# Side-chain changes at an antibody Fv interface with 2'-5' RNA ligase

The target was 2'-5' RNA ligase from Actinomycetes.

Target sequence: MAHSVELLLDADTDRTIRDRWDALTDVGIRSQAAHRGPSNRPHVTVAVAAAISAAVDAELTAVAATMLPLPCRIGAPVVFGHEPFVLARLVVPSAELLELQARIHRICLPHMTTGPFPHACPGSWTPHVTLARRLHAAQLERALPLAGDDLDATFVRLRRWDGDTKTEYALS

Starting Fv sequence: VH: QVQLVQSGAEVKKPGASVKVSCKAFGYTFLNYNIHWVRQAPGQGLEWVGWIRPLSGKTNYAQKFQGRVTMTRDTSISTAYMELSRLRSDDTAVYYCARESLEKPPLDIWGQGTMVTVSS VL: DIQMTQSPSSVSASVGDRVTIACRASESVKNYLNWYQQRPGKAPQLLIYAASNLQSGVPSRFSGSGSGTDFTLTINSLQPEDFATYYCQQYYKYPYTFGGGTKLEIK

A model of the two together, with the target as the first chain:
């Protein structure tokens, strides 16, 4: 189970992305809507590791107070991996978003017991909002038209996710 | 106290333009969208569009595309709506209302600005 | 556009009565539905958001229910200040759209 630090989207964008999750479910594709619980919502993972200590929370709260709200753009659909695929929406990697991610990474790095996952390191990070996982090629073909249009959005909150206890901690 | 205060009533001739202002008090202007909603005499409510003061981005109902422009001045916490090429059926009270980026109800409304279009 | 239909268009009632007002959406708006009260000559005031959540400062005699396409505003034990026009409004998709209103009049 992984721990992560995550950016959350404005209510309008959150609603729009959840609508896309439901559209996928309506055609028989298991989307992120299948996850139950009040913590399930569209997000962008900015740091991820096997564990991240709660010691980061004070500094991350201060970063959130300085840099949020942050305008962003939800862009093209992107596909990760090979079959079974992950379908997501690209978040346009603005200079400000890349700086925010780099700052969060620097704060979290000393508090990650086995270090960061490689694709979450600055310079290697593809910011995205996940729509569906474990798609076979035929499912991907049906899913792409349902991914949604480009959106002008806003990051409004930061949270830490403890995947071992299934607990979220508000950082803003 | 939290409030939105709008500019005064306007009387215009067909073909003219009107610009209505909406000044915010008692809250952080950049944290809320500003919506514009109009109400013709004796009629219901009609959404015109919104502006996001943080970014300046706008969204207009298709009916008003090409005739409405929404702007803001963040230094004085003020939003503006300009409607051009006015016609008699644009006669209405125009309201501004705020919407939280996180909780989307239109929780605070301005007092309204009557715009009368007559020849 | 999502059309919002309110019924009835008007209702006459007495102080102390219970009144229900219906709102139907032309397609699902999930729970993204607000209710407003508008007194004559005044701006609308938010009563209920997200179908059933009471706005701060609104008396508990107001309640909202429903999801998807069918929604209800209920006013228990009407008071003199409740005689106004009531609007539903969806915020699921743009453009935001309002119901045609229900005028609540004193009998």
């Amino acid at each position: 189970m992984a721990h992560s630090v995550e950016l959350l989207l404005d209510a309008d964008t959150d609603r729009t992305i959840r609508d896309r999750w439901d559209a996928l479910t309506d055609v028989g594709i298991r989307s992120q809507a299948a996850h139950r619980g009040p913590s399930n919502r569209p997000h962008v993972t900015v740091a991820v590791a096997a564990a991240i200590s709660a010691a980061v929370d004070a500094e991350l709260t201060a970063v959130a107070a300085t840099m949020l709200p942050l305008p962003c753009r939800i862009g093209a659909p992107v596909v990760f991996g090979h079959e079974p695929f992950v379908l997501a929406r690209l978040v346009v990697p603005s200079a400000e978003l890349l700086e925010l991610q780099a700052r969060i990474h620097r704060i979290c790095l000393p508090h990650m017991t086995t270090g960061p996952f490689p694709h979450a390191c600055p310079g290697s990070w593809t910011p995205h909002v996940t729509l569906a996982r474990r798609l076979h090629a035929a499912q991907l073909e049906r899913a792409l038209p349902l991914a949604g249009d480009d959106l002008d959005a806003t990051f409004v909150r930061l949270r830490r996710w403890d995947g071992d206890t299934k607990t979220e901690y508000a950082l803003s | 106290q939290v409030q939105l205060v709008q500019s005064g009533a306007e009387v215009k001739k067909p073909g003219a333009s009107v610009k209505v202002s909406c000044k915010a008090f008692g809250y952080t202007f950049l944290n809320y969208n500003i919506h514009w909603v109009r109400q013709a005499p004796g009629q219901g409510l009609e959404w015109v569009g919104w502006i996001r003061p943080l970014s300046g981005k706008t969204n207009y109902a298709q009916k008003f595309q090409g005739r409405v422009t929404m702007t803001r001045d963040t230094s004085i916490s003020t939003a503006y709506m300009e409607l051009s090429r006015l016609r008699s059926d644009d006669t209405a009270v125009y309201y501004c209302a705020r919407e939280s980026l996180e909780k989307p109800p239109l929780d605070i409304w301005g007092q309204g600005t009557m715009v009368t279009v007559s020849s | 556009d999502i059309q919002m239909t309110q019924s009835p268009s008007s209702v006459s009632a007495s102080v102390g009565d219970r009144v229900t007002i219906a709102c139907r959406a032309s397609e699902s708006v999930k729970n993204y539905l607000n209710w407003y009260q508008q007194r004559p000559g005044k701006a609308p005031q938010l009563l209920i958001y997200a179908a059933s959540n009471l706005q701060s400062g609104v008396p508990s005699r107001f309640s909202g229910s429903g999801s998807g396409t069918d929604f209800t505003l209920t006013i228990n034990s009407l008071q003199p200040e409740d005689f106004a026009t009531y609007y539903c409004q969806q915020y699921y998709k743009y453009p935001y759209t309002f119901g045609g209103g229900t005028k609540l009049e004193i009998k």

All structures and effects on binding were computed predictions, not measurements.

## The heavy-chain surface and the edge near target Asp19

The mutant combining heavy-chain (HC) Leu54Phe/Leu101Ile with light-chain (LC) Lys93Asn, numbered sequentially along each chain, ranked far worse than the starting design. HC Leu54 had rested against target Pro69 and Pro71. HC Leu101 had contacted target Asp10 and Val156 and formed a backbone hydrogen bond with Ala11, while LC Lys93 had only grazed target Asp19. The mutant could not be placed reliably, and no single change could be blamed.

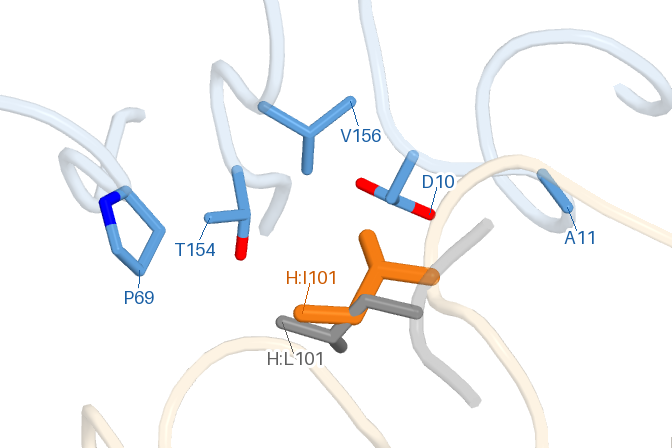
HC Leu101Ile near target Asp10, Ala11 and Val156, with the old side chain in gray, the new one in orange and target residues in blue. These views use one predicted model apiece and draw its polar contacts as dashes; only those that persist from model to model count as bonds in the text.

LC Tyr92Arg, in CDR-L3, was predicted to be beneficial and gave the new working design. The tyrosine had lain against target Arg15 and Asp19 and hydrogen-bonded to the latter. Arginine instead formed a salt bridge with Asp19, suggesting that a complementary charge was worth more here than aromatic packing. Elsewhere, HC Asn31 gained contact with target Pro69.

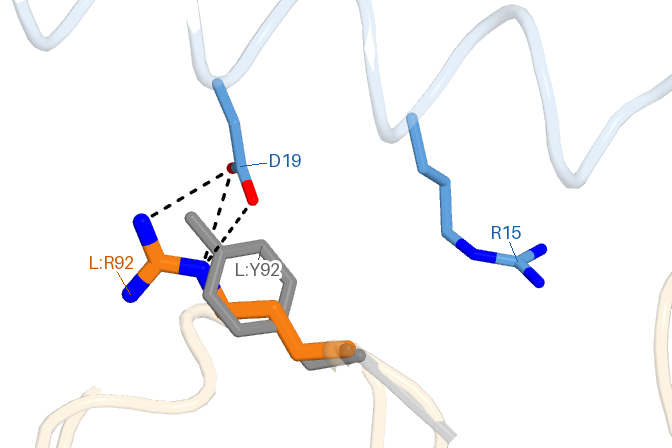
LC Tyr92Arg with target Arg15 and Asp19.

HC Glu102Gln/Pro104Met with LC Lys30Tyr was expected to hurt severely and was not retained. HC Glu102 had formed a salt bridge with target Arg157, as had LC Lys30 with target Asp19 and Asp22, whereas HC Pro104 had lacked a stable contact. Removing charges from both sites was a plausible cause, although no dependable model of the complex emerged.

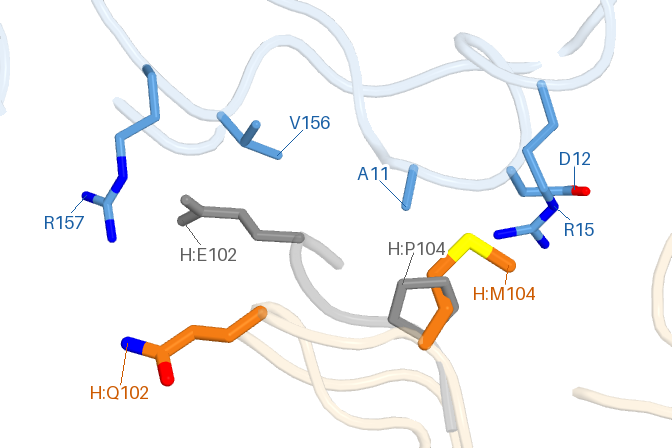
HC Glu102Gln/Pro104Met superposed on the earlier design's pose, near target Ala11, Val156 and Arg157.

HC Leu54Ile/Leu101Val with LC Tyr94His was predicted to be neutral, leaving the working design unchanged. HC Ile54 kept both proline contacts and reached target Thr154. The shorter HC Val101 held target Val156 but lost Asp10 and the Ala11 backbone bond, and LC His94 kept the hydrogen bond to target Asp12 without the packing. HC Arg52 gained a salt bridge with target Asp10, while HC Glu99 approached the like-charged target Asp12. Gains and losses may have cancelled.

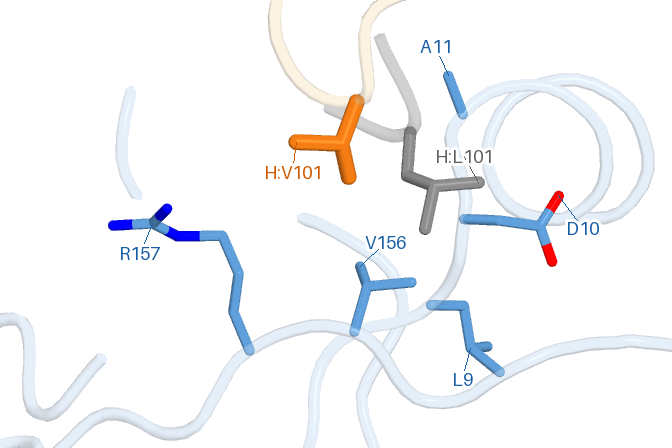
HC Leu101Val near target Asp10, Ala11 and Val156, with the old binder superposed on the new pose.

## The light-chain tyrosines facing target Asp12 and Arg15

The modelled interaction became much weaker with HC Asn31Val and LC Lys30Ile/Tyr96His. Previously, HC Asn31 had touched target Pro69, LC Lys30 had paired with target Asp19 and Asp22, and LC Tyr96 had hydrogen-bonded to target Arg15. Isoleucine offered no charge and histidine less reach, but the binding geometry was too uncertain to confirm either explanation.

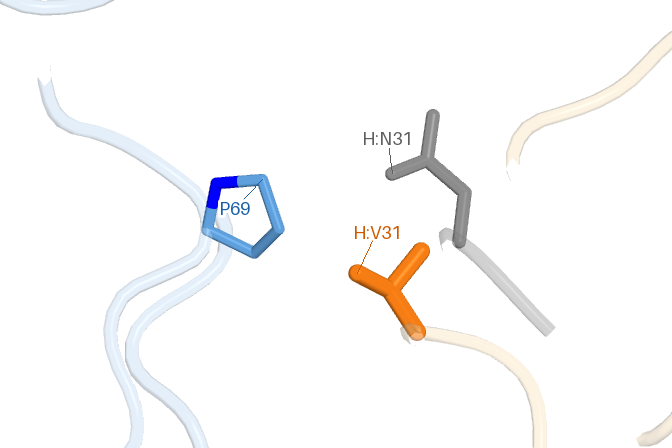
HC Asn31Val beside target Pro69.

LC Tyr32Asn/Tyr94Phe was predicted to be strongly deleterious. The changes removed the LC Tyr32 ring that had lain against target Arg15 and the hydroxyl of LC Tyr94, a hydrogen-bond partner of target Asp12. Either loss could have mattered, and the mutant had no reliable placement.

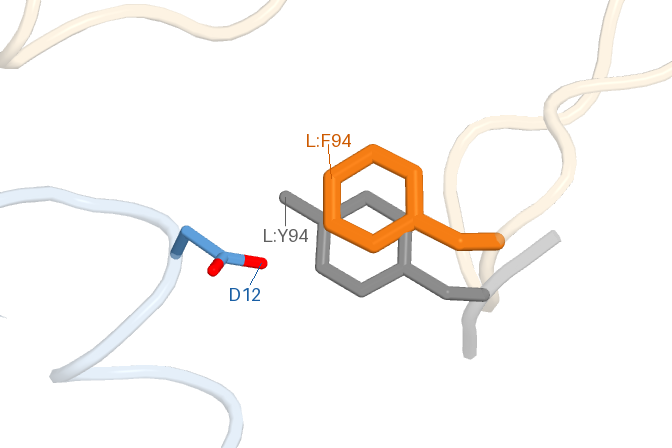
LC Tyr94Phe beside target Asp12.

LC Tyr94Trp/Tyr96Pro ranked worse than the working design. Neither new residue engaged the target consistently, so the hydrogen bonds to target Asp12 and Arg15 disappeared. HC Asn31 and Ser55 also lost contact with target Pro69 and Pro71, respectively. A new salt bridge from HC Arg52 to target Asp10 apparently did not compensate.

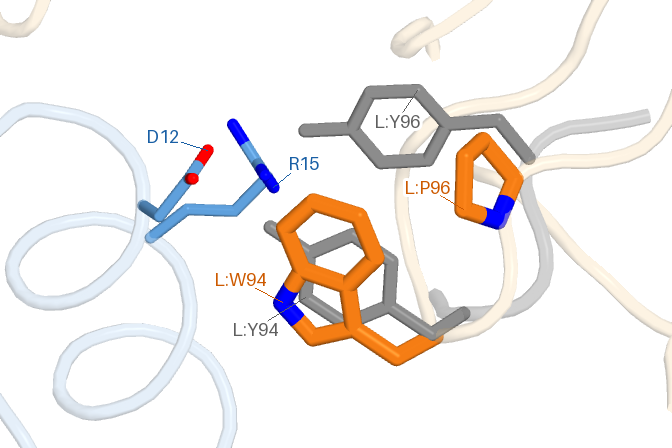
LC Tyr94Trp/Tyr96Pro with target Asp12 and Arg15.

## The heavy-chain loops along the target strands

HC Lys57Ile/Glu102Asp was expected to help and was carried forward. HC Ile57 still lay against target Asp152, and the shorter HC Asp102 preserved the packing against target Val156 and Arg157 and the salt bridge to the latter. HC Arg52 switched partners, leaving target Asp12 and the Asp152 backbone for a salt bridge with Asp10 and a hydrogen bond with Thr154. That rearrangement may have contributed, since the contacts of the changed residues did not explain the gain.

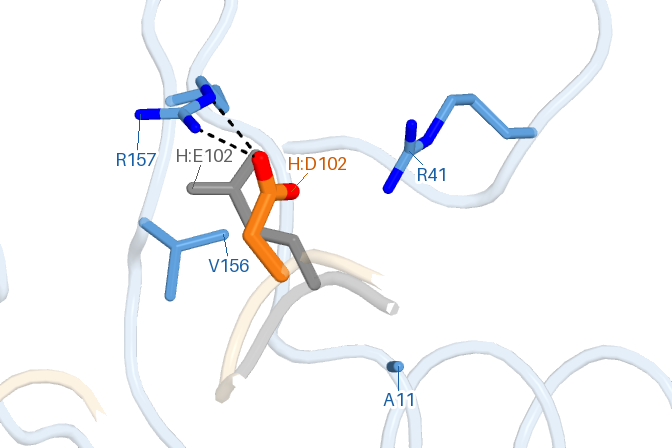
HC Glu102Asp with target Ala11, Arg41, Val156 and Arg157.

HC Arg52Tyr, in CDR-H2, weakened the modelled interaction greatly. The arginine had linked target Asp10 and Thr154, and without it no well-defined complex was obtained. This single change showed the position's importance in the predictions, probably because a neutral ring could not replace a flexible cation among the target's aspartates.

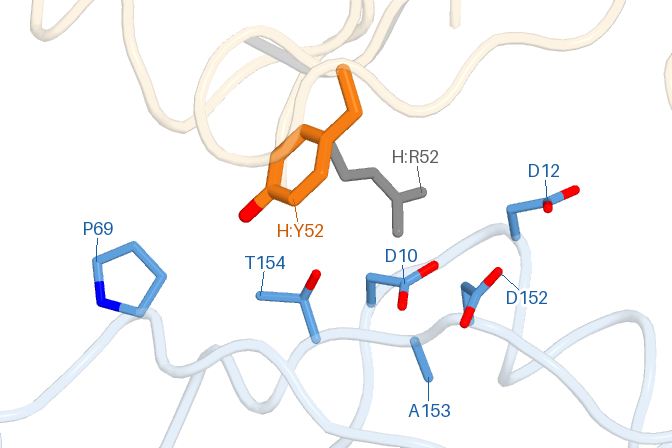
HC Arg52Tyr superposed on the earlier design's pose, near target Asp10, Asp12, Asp152 and Thr154.

HC Asp102Glu/Lys103Gly with LC Tyr91Asp ranked far worse and could not be positioned with confidence. HC Asp102 had paired with target Arg157, as glutamate had earlier, and HC Lys103 had made no persistent contact. LC Tyr91 had lain against target Arg15. Loss of that ring or added CDR-H3 flexibility from glycine might have been responsible, but the effects were not separable.

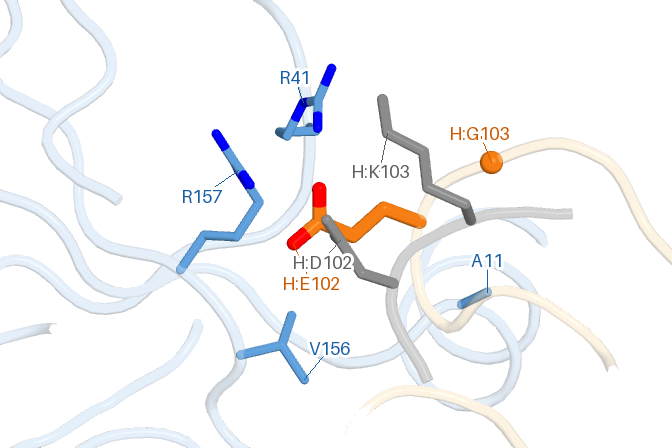
HC Asp102Glu/Lys103Gly with target Ala11, Arg41, Val156 and Arg157.

With HC Asn31Met/Leu54Val/Ser100Leu, the modelled interaction grew stronger, and this mutant became the working design. HC Met31 settled against target Pro69, which asparagine had scarcely reached. HC Val54 retained target Pro69 and Pro71, and HC Leu100 only brushed target Arg157. HC Leu101 gained packing against target Pro69 and HC Arg52 against target Asp10, while LC Tyr91 lost its packing against target Arg15. Fuller nonpolar coverage of the proline was a likely benefit, though no change was tested alone.

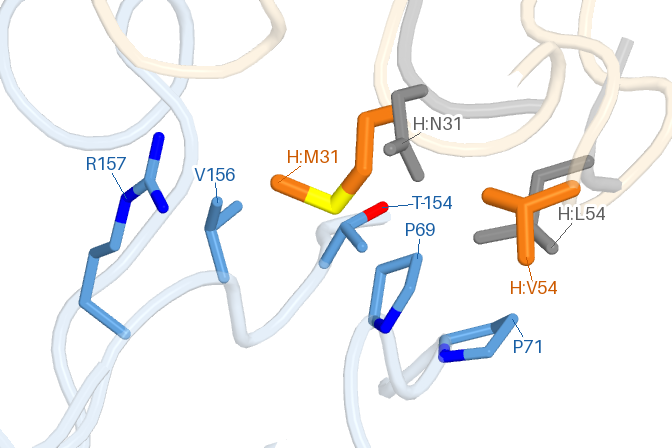
HC Asn31Met/Leu54Val near target Pro69, Pro71 and Thr154.

## The CDR-L3 and CDR-H2 contacts

HC Ser55Ala/Lys103Asn with LC Tyr91Arg was predicted to be highly deleterious. HC Ala55 maintained contact with target Pro71, and HC Asn103 lost only a marginal contact with target Ala11. LC Arg91 kept the backbone hydrogen bond to target Arg15 and gained a salt bridge with Asp12, but brought its positive charge close to Arg15. Repulsion may have outweighed the new ion pair. Packing was also lost between HC Leu101 and target Pro69, and between LC Tyr94 and target Asp12.

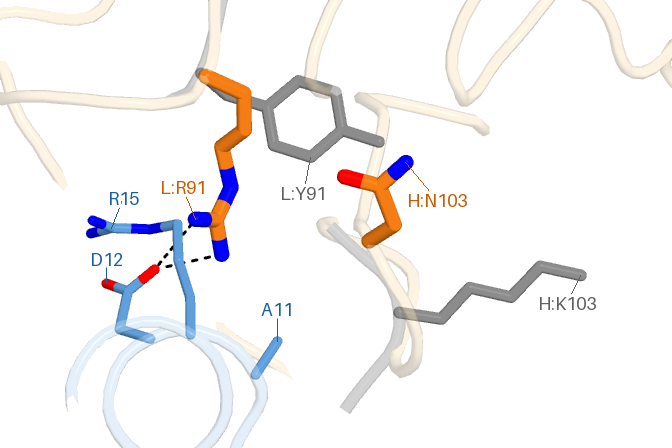
LC Tyr91Arg and HC Lys103Asn with target Ala11, Asp12 and Arg15.

HC Ile57Arg with LC Tyr91Asp was expected to hurt. HC Arg57 added a salt bridge with target Asp152, and HC Arg52 added one with target Asp12. However, LC Asp91 hardly reached target Arg15, which lost its hydrogen bonds to both the LC 91 backbone and LC Tyr96, despite new packing from LC Arg92. Disrupting this site appeared to cost more than the extra salt bridges supplied.

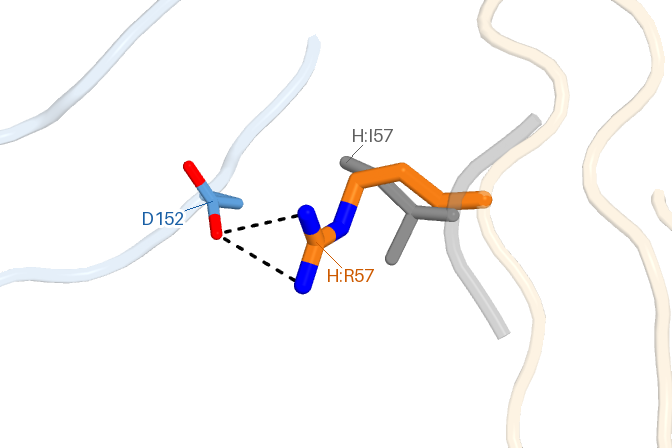
HC Ile57Arg beside target Asp152.

HC Ser55Ala alone ranked about level with the working design and was not adopted. Alanine sat against target Pro71 as serine had, so the hydroxyl seemed dispensable. This pointed to LC Tyr91Arg, HC Lys103Asn or both as the source of the penalty in the triple mutant that included them.

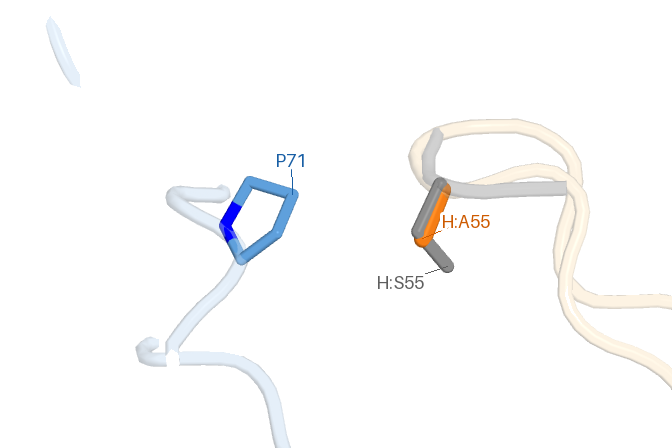
HC Ser55Ala beside target Pro71.

LC Lys93Arg was predicted to be neutral and was not kept. Arginine formed a salt bridge with target Asp19 where lysine had had no lasting contact, and LC Tyr91 regained packing against target Arg15. Because LC Lys30 and Arg92 already paired with that aspartate, a third cation may have added little.

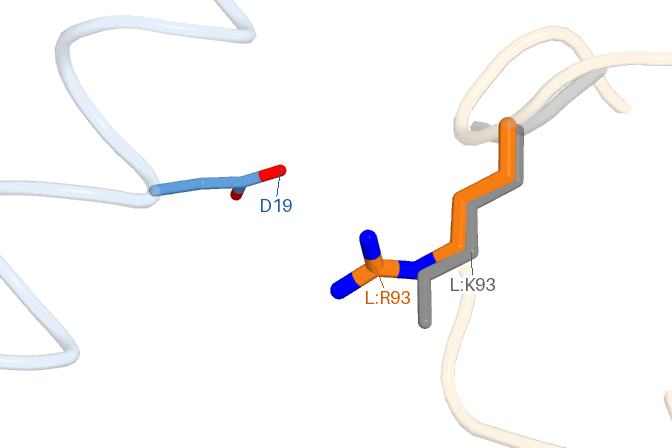
LC Lys93Arg beside target Asp19.

## The interface as a whole

The best design carried HC Asn31Met/Leu54Val/Lys57Ile/Ser100Leu/Glu102Asp and LC Tyr92Arg. It ranked far better than the starting design, and its interface was predicted with confidence.

Final Fv sequence: VH: QVQLVQSGAEVKKPGASVKVSCKAFGYTFLMYNIHWVRQAPGQGLEWVGWIRPVSGITNYAQKFQGRVTMTRDTSISTAYMELSRLRSDDTAVYYCARELLDKPPLDIWGQGTMVTVSS VL: DIQMTQSPSSVSASVGDRVTIACRASESVKNYLNWYQQRPGKAPQLLIYAASNLQSGVPSRFSGSGSGTDFTLTINSLQPEDFATYYCQQYRKYPYTFGGGTKLEIK

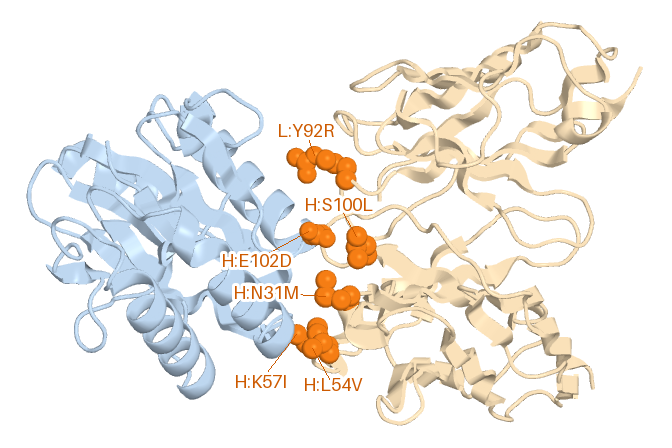
The final complex, with the target in pale blue, the binder in pale orange and side chains that differ from the start as orange spheres.

The predictions favored matched charges at three sites: LC Lys30 and Arg92 facing the target's Asp19 and Asp22 patch, HC Arg52 facing target Asp10, and an acidic HC residue 102 facing target Arg157. They also favored aliphatic side chains at HC 31, 54 and 101 over target Pro69, Pro71 and Val156, with serine or alanine acceptable at HC 55. Around target Asp12 and Arg15, they favored keeping the tyrosines at LC 32, 91, 94 and 96, although a hydrogen-bonding histidine at LC 94 was tolerated in one combination.

The predictions argued against removing the charge at HC 52 and, on the less direct evidence of combined changes, against neutralizing LC 30 or HC 102, placing either charge at LC 91, or losing the hydrogen bonds of LC 94 and 96. Extra salt bridges were not expected to help when they duplicated existing ones or came with disruption around target Arg15.